The target is a CYTH domain-containing protein from Rhodospirillales, with this sequence: MALEIERRFLVRKDVRHLCRAGVRILQGYLPSDGVSTVRVRIAEERATLTIKSLKRGACREELEYPLALDYARRILRHSCEGRVIEKTRYRHCQDGLCWEIDVFHGENAGLVIAEVELDTPDQTVPLPDWIGAEVTTLRAYGNSALSRAPIRRWSAAAA

Its binding site spans a set of strands, a neighbouring loop and a helix. Two helices of a 71-residue minibinder lie against this surface, beginning from this sequence: MKKKKFPKNKKTEKLLKRALKSLAKAAKNGGSAPLIIELIRQIMKAEGPNASKEVRKVAKKAIKEVEKLMK

In silico complex, binder last:
């Protein structure tokens, strides 16, 4: 898939009743040129490399390549300089849309973000009552940015 | 039943070339040179016959740049 169209939201209610059979995700970001992101992800004993362009609204281009699992672990340990995200992803389908509810762990614990991937940028998205503020274009809530400046550090930075 | 691997349009080729250059810079900025060289090789293996001559040239240049950091 070459084009990713995705909207992202904070979750404003307890959604544990929607969160079944979650997938643990460990992902790290290699140093980049600031225009693209290079990410290694391990999920369900599968490893992938993902390259994404700079985001334009809800849209970005991406490339994905499989990686050997042991090799991905080495990259995460030795080439990401602690720029690592740990989260559990739950899938919840409602009103003809499939939401991915990401429950973050580690230095981003307490953050829950719901994502929905769209077919077109102007697609109407009915919002369930547990959906909060949209963060699609808020860079600080991007996974790459959270790997560098996790929410644990946000209150310290506000001084 | 075929998995989509990698689109071959002009935009995705441009993204791949940019990523290969960024990986070389990552090695210069504190990334592990041996791991980054191997990553570039795995990308090019996955691209296989779909890789254009330009992409292969950028990959070779990126590997050479990273190899300089090892010595």

The binder's first helix sets Leu15, Leu16 and Ala19 against a strand surface that includes target Ile51 and Leu63, while its Arg18 and Ser22 reach Asp33 in the target loop. In the second helix, binder Leu35 and Leu39 meet target Tyr71, and binder Ile43 and Glu47 meet target Tyr65.

All structures and outcomes here are computed by a model, and none is measured in an assay. Each candidate carries several binder substitutions and is compared with its parent sequence, the best design up to that point.

## Candidate 1

Predicted engagement of the target by the Phe6→Ile, Ser32→Met and Leu35→Ile variant is essentially unchanged, so the parent sequence stays. Binder Ile35 keeps the backbone hydrogen bond to target Tyr71, but packs against target Ile75 in place of Tyr71, Arg74 and His78. Binder Met32 and Ile6 reach target Pro31 and Met1, respectively, with no net benefit.

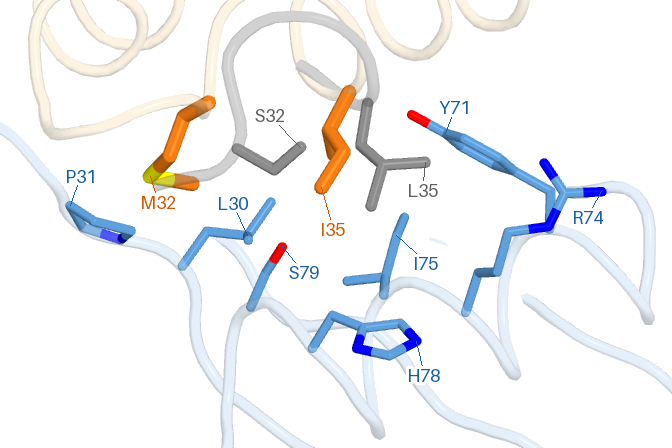
Leu35→Ile and Ser32→Met near target Pro31, Tyr71 and Ile75, with old side chains gray, new ones orange and target residues blue. The close-ups each come from a single predicted structure, whose polar contacts are dashed; a bond that most other predictions lack is treated as absent in the text.

## Candidate 2

With Ala26→Glu, Gln42→Met and Ile43→Glu, the binder is predicted to bind far less tightly, and the candidate is dropped. The model cannot place it reliably. In the parent sequence, Ala26 rests on target Pro31 and Ile43 on target Leu49 and Tyr65, so the cost may lie in forcing carboxylates against largely nonpolar surfaces.

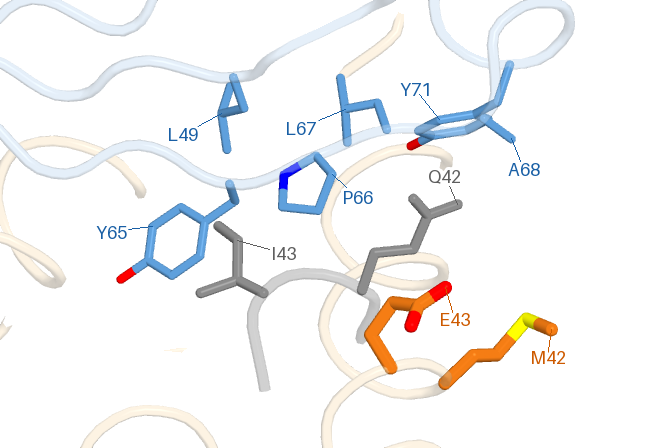
Ile43→Glu and Gln42→Met, laid onto the parent pose beside target Leu49, Tyr65 and Tyr71.

## Candidate 3

Together, Phe6→Tyr, Arg18→Ile and Ala19→Glu greatly weaken predicted affinity and are discarded. With no dependable pose, only the old contacts offer clues. Isoleucine cannot reproduce the salt bridge from binder Arg18 to target Asp33, and glutamate brings bulk and charge where binder Ala19 meets target Ile51. Binder Phe6 has no stable contact to lose.

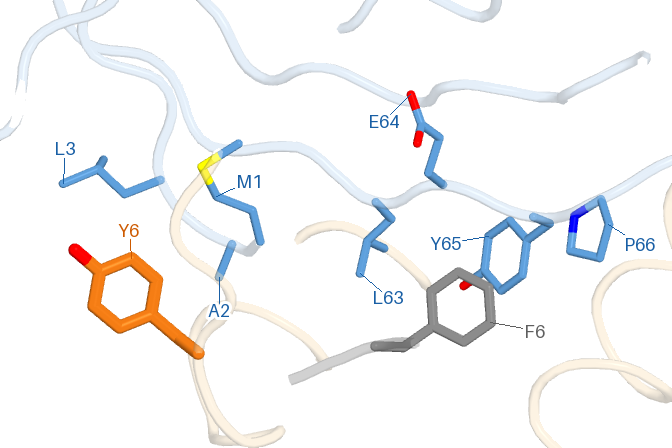
Phe6→Tyr, superimposed on the parent pose near target Met1, Leu63 and Tyr65.

## Candidate 4

Modelled engagement strengthens with Lys2→Pro, Gln42→Asn and Ala46→His, and this candidate becomes the parent sequence. Where binder Gln42 lay against target Tyr71, the shorter Asn42 hydrogen-bonds to the backbone of target Pro66 and touches target Leu67. Binder His46 covers target Pro66 as well as Tyr65, while binder position 2 remains without a stable contact. A closer fit around target Pro66 plausibly explains the gain, although no substitution is tested alone.

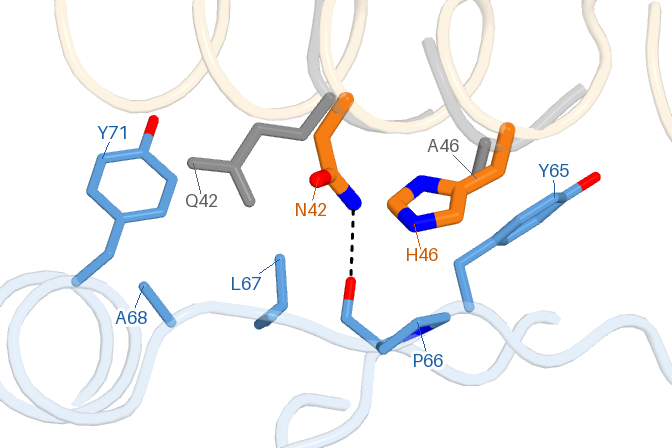
Gln42→Asn and Ala46→His beside target Tyr65, Pro66, Leu67 and Tyr71.

## Candidate 5

With Lys5→Ile, Gly30→Lys and Leu39→Trp, the binder is expected to hold the target much less tightly, and the parent sequence is retained. Binder Trp39 keeps target Leu49 and Ile75 as neighbours and adds Val40, but loses target Leu67 and Tyr71, including the backbone hydrogen bond to the latter. The indole may be too large for the helix to seat as before. Neither new loop residue makes a lasting contact.

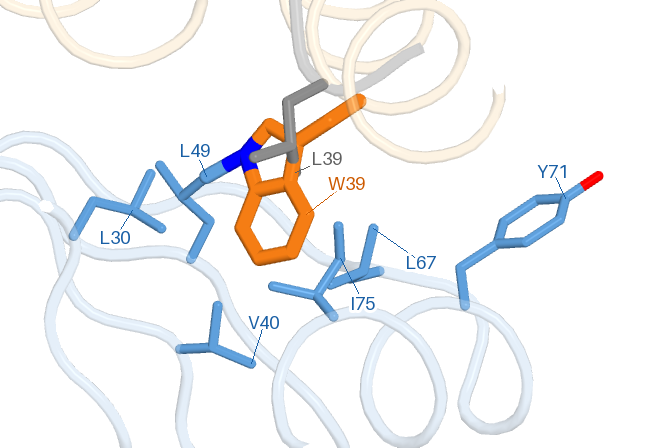
Leu39→Trp among target Val40, Leu49, Leu67, Tyr71 and Ile75.

## Candidate 6

The combination of Lys11→Leu, Leu39→Arg and Glu47→Lys sharply lowers computed affinity and is rejected. Its pose is uncertain. Binder Arg39 would bring a charge among target Leu49, Leu67 and Ile75, and binder Lys47 would replace the carboxylate that hydrogen-bonds to target Tyr65. Either could matter more than losing the marginal contacts of binder Lys11.

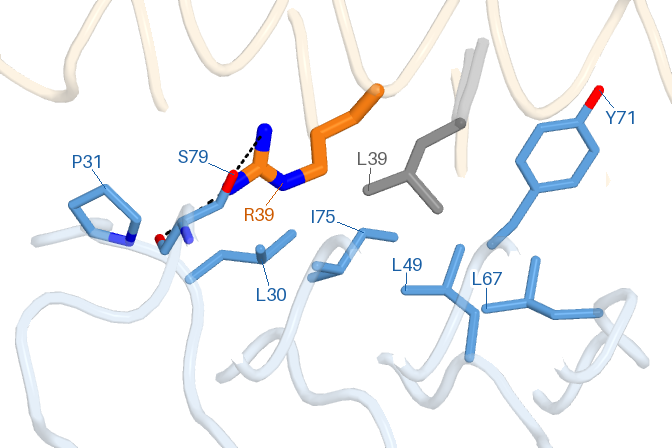
Leu39→Arg with target Leu49, Leu67, Tyr71 and Ile75.

## Candidate 7

Engagement by the Met1→Gln, Lys3→Ala, Ala26→Val and Gly30→Thr variant is predicted to stay about level, and it is not adopted. The salt bridges from binder Lys3 to target Glu4 and Glu62 disappear, as does the packing of binder Met1. Binder Val26 still rests on target Pro31, and binder Thr30 gains target Glu81. Either the terminal contacts contribute little or gains elsewhere offset them.

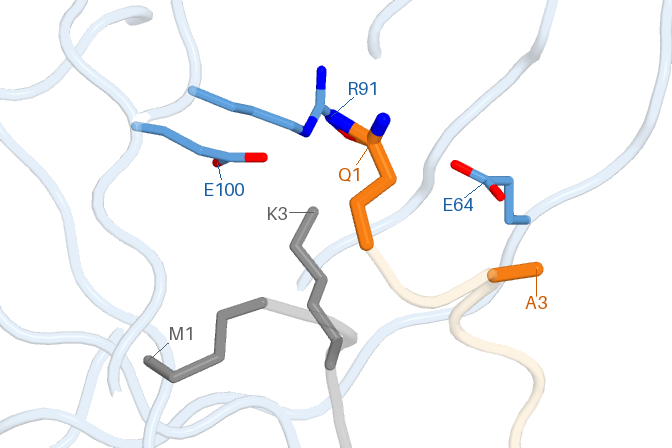
Lys3→Ala and Met1→Gln near target Glu64, Arg91 and Glu100, with the old binder laid onto the new pose.

## Candidate 8

With Met1→Phe, Phe6→Val and Leu23→His, modelled binding is weaker, and the parent sequence stands. Binder Phe1 loses methionine's packing against target Glu117 and Leu118, while binder Val6 keeps its backbone hydrogen bond to target Met1. Binder His23 still meets target Val38, but the adjacent binder Ser22 loses its hydrogen bonds to target Asp33 and Ser36. A polar ring in place of leucine may unsettle this region.

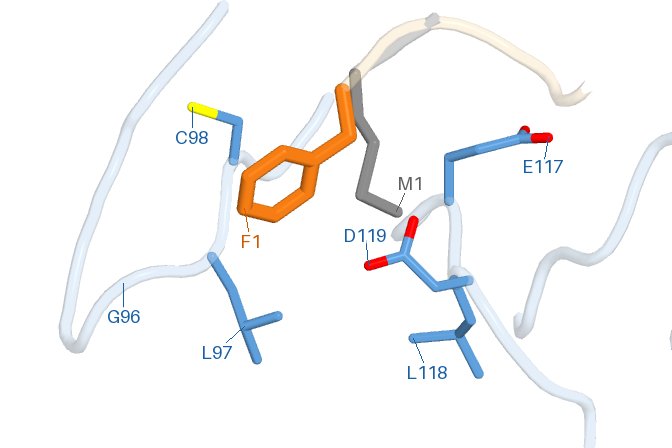
Met1→Phe near target Leu97, Cys98, Glu117 and Leu118.

## Candidate 9

Taken together, Met1→Gly, Lys4→Val, Thr12→Gln and Ser22→Asn improve predicted affinity, and all are carried forward. Binder Asn22 both hydrogen-bonds to and packs against target Asp33, whereas serine only hydrogen-bonded, to target Asp33 and Ser36. Binder Gln12 reaches target Leu63 instead of target Met1. The longer amides may fit the site better, and the gain comes despite lost contacts at the binder's N-terminus.

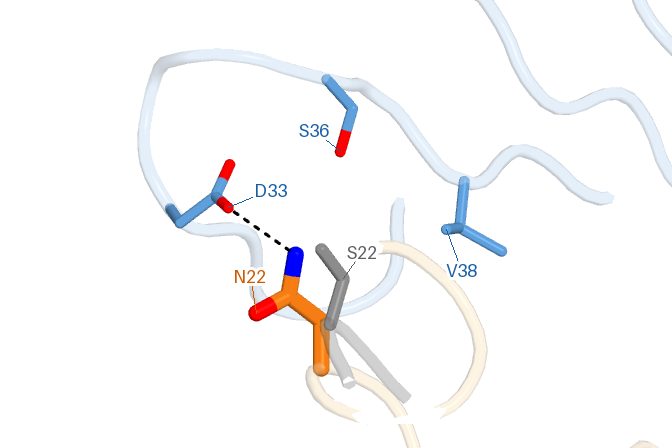
Ser22→Asn beside target Asp33, Ser36 and Val38.

## Candidate 10

Computed engagement falls steeply for the Asn9→Trp, Leu16→Phe and Leu35→Phe variant, which is set aside. No trustworthy pose emerges. In the parent sequence, Leu16 lies on target Leu63 and Leu35 on target Tyr71, Arg74 and His78, while binder Asn9 only grazes the target. Rigid aromatic rings may overfill the spaces the leucines occupy.

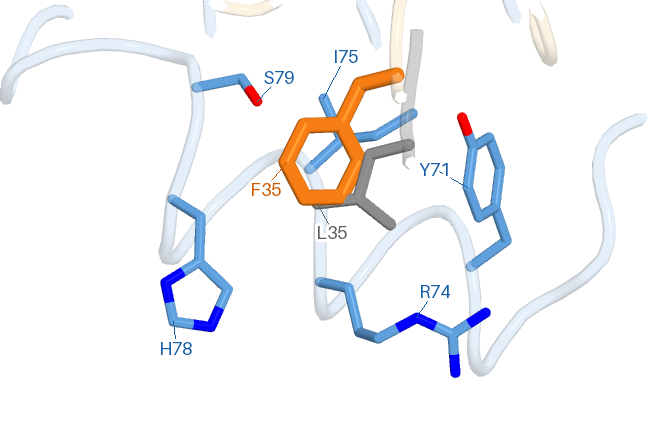
Leu35→Phe with target Tyr71, Arg74 and His78.

## Candidate 11

With Asn9→Thr, Gly31→Thr and Leu39→Gly, the binder is predicted to bind more tightly, giving a new parent sequence. Binder Gly39 gives up leucine's packing against target Leu49, Leu67, Tyr71 and Ile75, keeping only the backbone hydrogen bond to Tyr71. Both threonines merely brush the target. The contacts do not explain the gain, though removing a side chain might let the helix settle more comfortably.

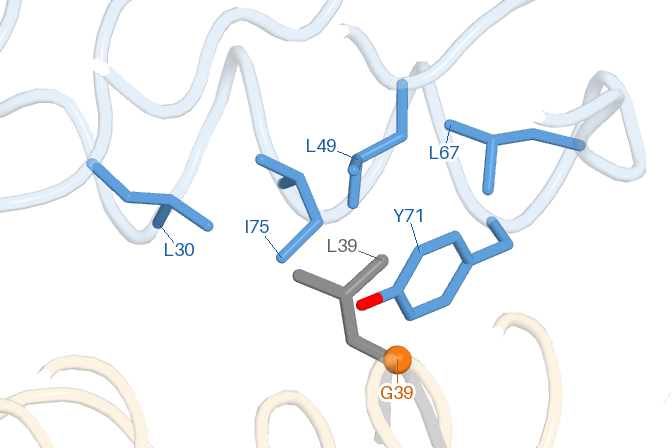
Leu39→Gly facing target Leu49, Leu67, Tyr71 and Ile75.

## Candidate 12

Introducing Leu16→Tyr, Asn42→Leu and Ile43→Leu weakens modelled affinity, so none is kept. Binder Tyr16 adds target Tyr65 to its contact with target Leu63, and binder Leu43 keeps isoleucine's partners. Binder Leu42 leans on target Tyr71 but lacks the amide that bonded to the backbone of target Pro66. The added packing apparently fails to repay that loss or the changes in shape.

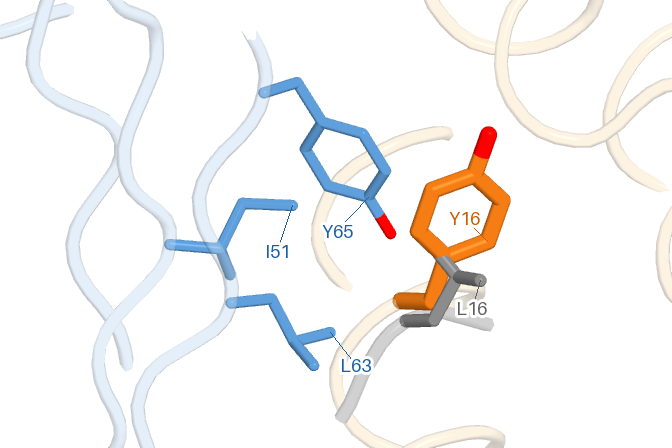
Leu16→Tyr near target Ile51, Leu63 and Tyr65.

## Candidate 13

Predicted engagement wanes in the Asn22→Ser, Ser32→Asn, Asn42→Gln and His46→Ala variant, and the parent sequence remains. Binder Ser22 bonds to the target loop's backbone but does not pack against its Asp33. Binder Gln42 bonds to the backbone of target Ala68 instead of Pro66, which binder Ala46 also loses; binder position 32 stays peripheral. Three substitutions restore starting residues, which supports the joint value of binder Asn22, Asn42 and His46.

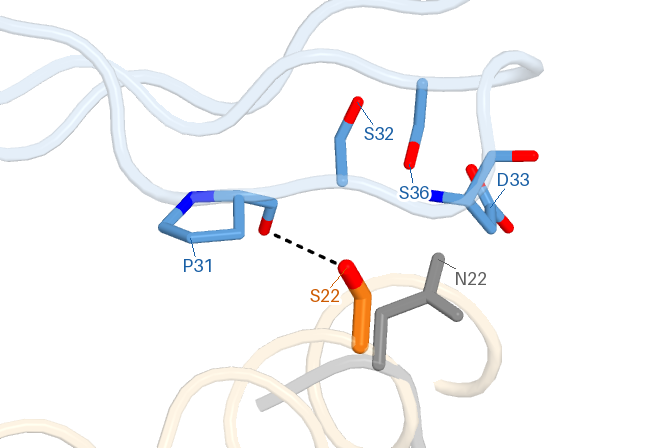
Asn22→Ser beside target Pro31, Asp33 and Ser36.

## Candidate 14

With Arg18→His, Ala26→Gly and Ile43→Leu, binding is expected to loosen, and the candidate is dropped. Binder His18 offers target Asp33 a hydrogen bond in place of a salt bridge. Binder Gly26 scarcely reaches target Pro31, and binder Leu43 keeps target Tyr65 but not Leu49. Each substitution thins an existing contact, so all may contribute.

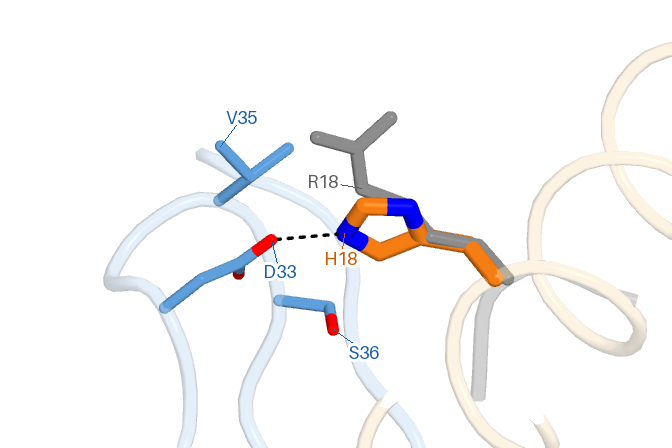
Arg18→His next to target Asp33, Val35 and Ser36.

## Candidate 15

Combining Ala26→Gly, Leu35→Ile and Glu47→Phe greatly reduces computed affinity, leaving the parent sequence in place. Binder Phe47 lies against target Leu63 and Tyr65 but loses the hydrogen bond to the tyrosine, and binder Gly26 again hardly meets target Pro31. Binder Asn42 and Ile43 also lose target Pro66 and Leu49, respectively. Because Leu35→Ile appears in the neutral first candidate, the other substitutions are likelier causes, although the background differs.

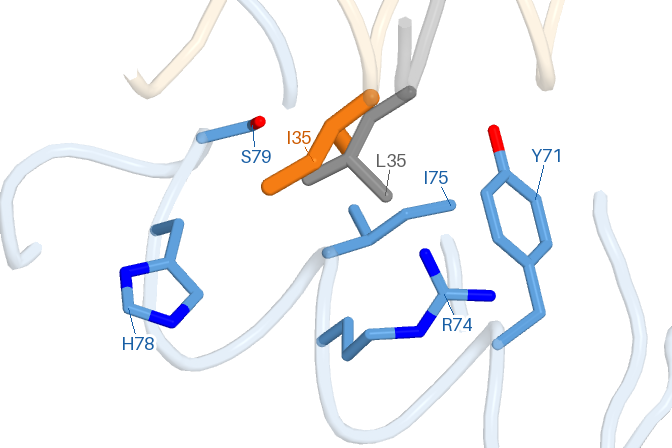
Leu35→Ile alongside target Tyr71, Arg74, Ile75 and His78.

## Candidate 16

Modelled engagement drops sharply with Leu16→Phe, Leu35→Tyr, Ile43→Leu and Glu47→Ala, which are discarded. Binder Phe16 moves from target Leu63 to Tyr65, binder Tyr35 retains only target Arg74, binder Leu43 loses target Leu49, and binder Ala47 has no stable partner. The pose shifts, and the hydrogen bonds of binder Asn22 and Asn42 break, suggesting that these changes disturb the seating of both helices.

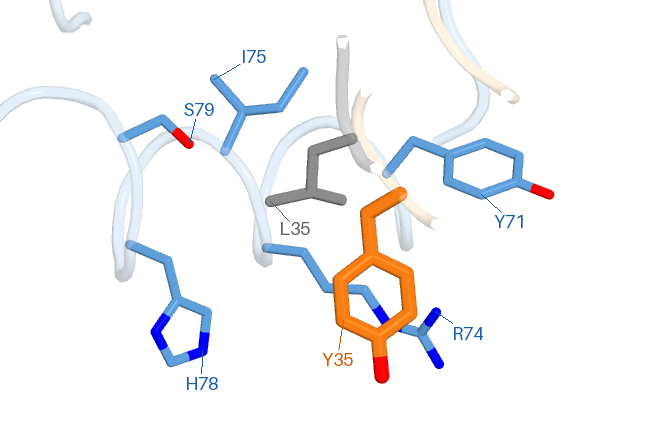
Leu35→Tyr near target Tyr71, Arg74 and Ile75.

## Candidate 17

With Leu15→Met, Arg18→Glu, Leu35→Phe and Glu47→Gly, the binder is predicted to bind far more weakly, and the parent sequence is kept. Binder Met15 preserves leucine's contacts and adds target Leu63. Binder Glu18, however, loses the salt bridge to target Asp33 and may repel it. Binder Gly47 forfeits the hydrogen bond to target Tyr65, and binder Phe35 trades packing against target Tyr71 and Ile75 for His78.

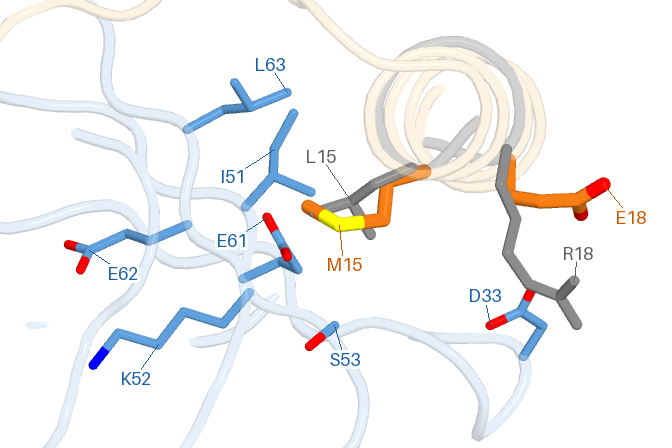
Leu15→Met and Arg18→Glu with target Asp33, Ile51, Glu61 and Leu63.

## Candidate 18

The set Lys8→Tyr, Leu15→Ile, Asn22→Phe and Ile43→Lys severely weakens predicted affinity and is rejected. The model finds no reliable placement. Binder Phe22 lacks the amide that bonds to target Asp33, and binder Lys43 would put a charge against target Leu49 and Tyr65. A β-branched residue at binder position 15 might also fit the strands less well, whereas binder Lys8 has little contact to lose.

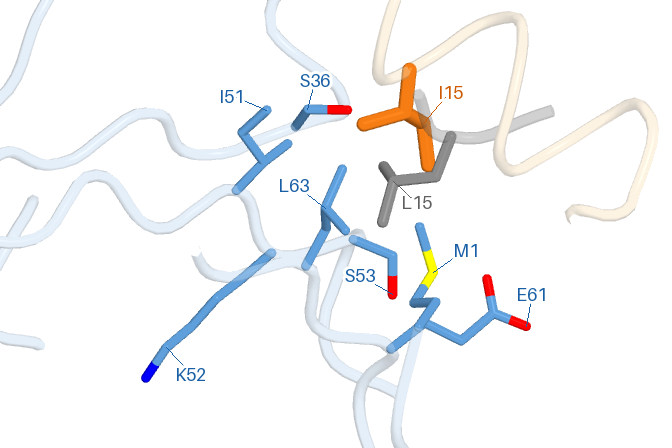
Leu15→Ile near target Ile51, Lys52, Ser53 and Glu61.

## What the predictions favour

The best design overall is candidate 11, which also inherits the substitutions of candidates 4 and 9. Its interface is modelled with confidence, and its predicted binding is far stronger than that of the starting design. Its sequence is: GPKVKFPKTKKQEKLLKRALKNLAKAAKNGTSAPLIIEGIRNIMKHEGPNASKEVRKVAKKAIKEVEKLMK

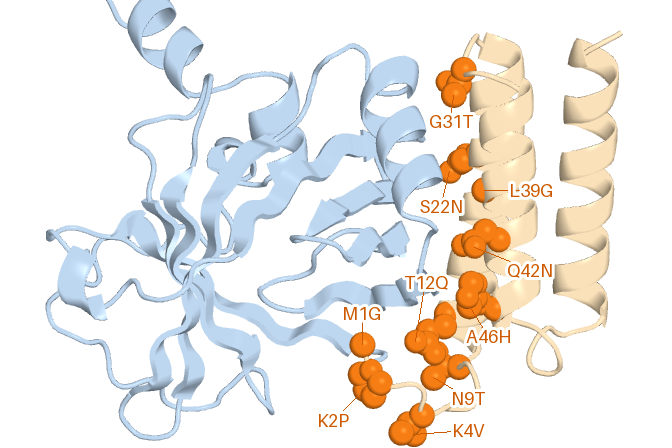
The final complex, with the target pale blue, the binder pale orange and side chains that differ from the start as orange spheres.

Because substitutions always come in groups, preferences at single positions are inferences. On the binder's first helix, the predictions favour aliphatic Leu15 and Leu16 and a small Ala19 over the strands bearing target Ile51 and Leu63, with binder Gln12 alongside. Target Asp33 is best served by the positive charge of binder Arg18 and the amide of binder Asn22. Target Pro31 suits a small nonpolar side chain, alanine or valine, at binder position 26.

On the second helix, they favour an aliphatic Leu35 and a minimal Gly39, both with backbone hydrogen bonds to target Tyr71, while binder Glu38 pairs with target Arg74. Binder Asn42 and His46 engage target Pro66, binder Ile43 covers target Leu49 and Tyr65, and binder Glu47 hydrogen-bonds to that tyrosine. Contacts from the binder's N-terminus appear dispensable.

The predictions disfavour candidates with aromatic residues at binder positions 16, 35 or 39, with charges at 19, 26, 39 or 43, or with glycine at 26. Every candidate that replaces binder Arg18, Ile43 or Glu47 also fares worse, even when the replacement is as conservative as Ile43→Leu.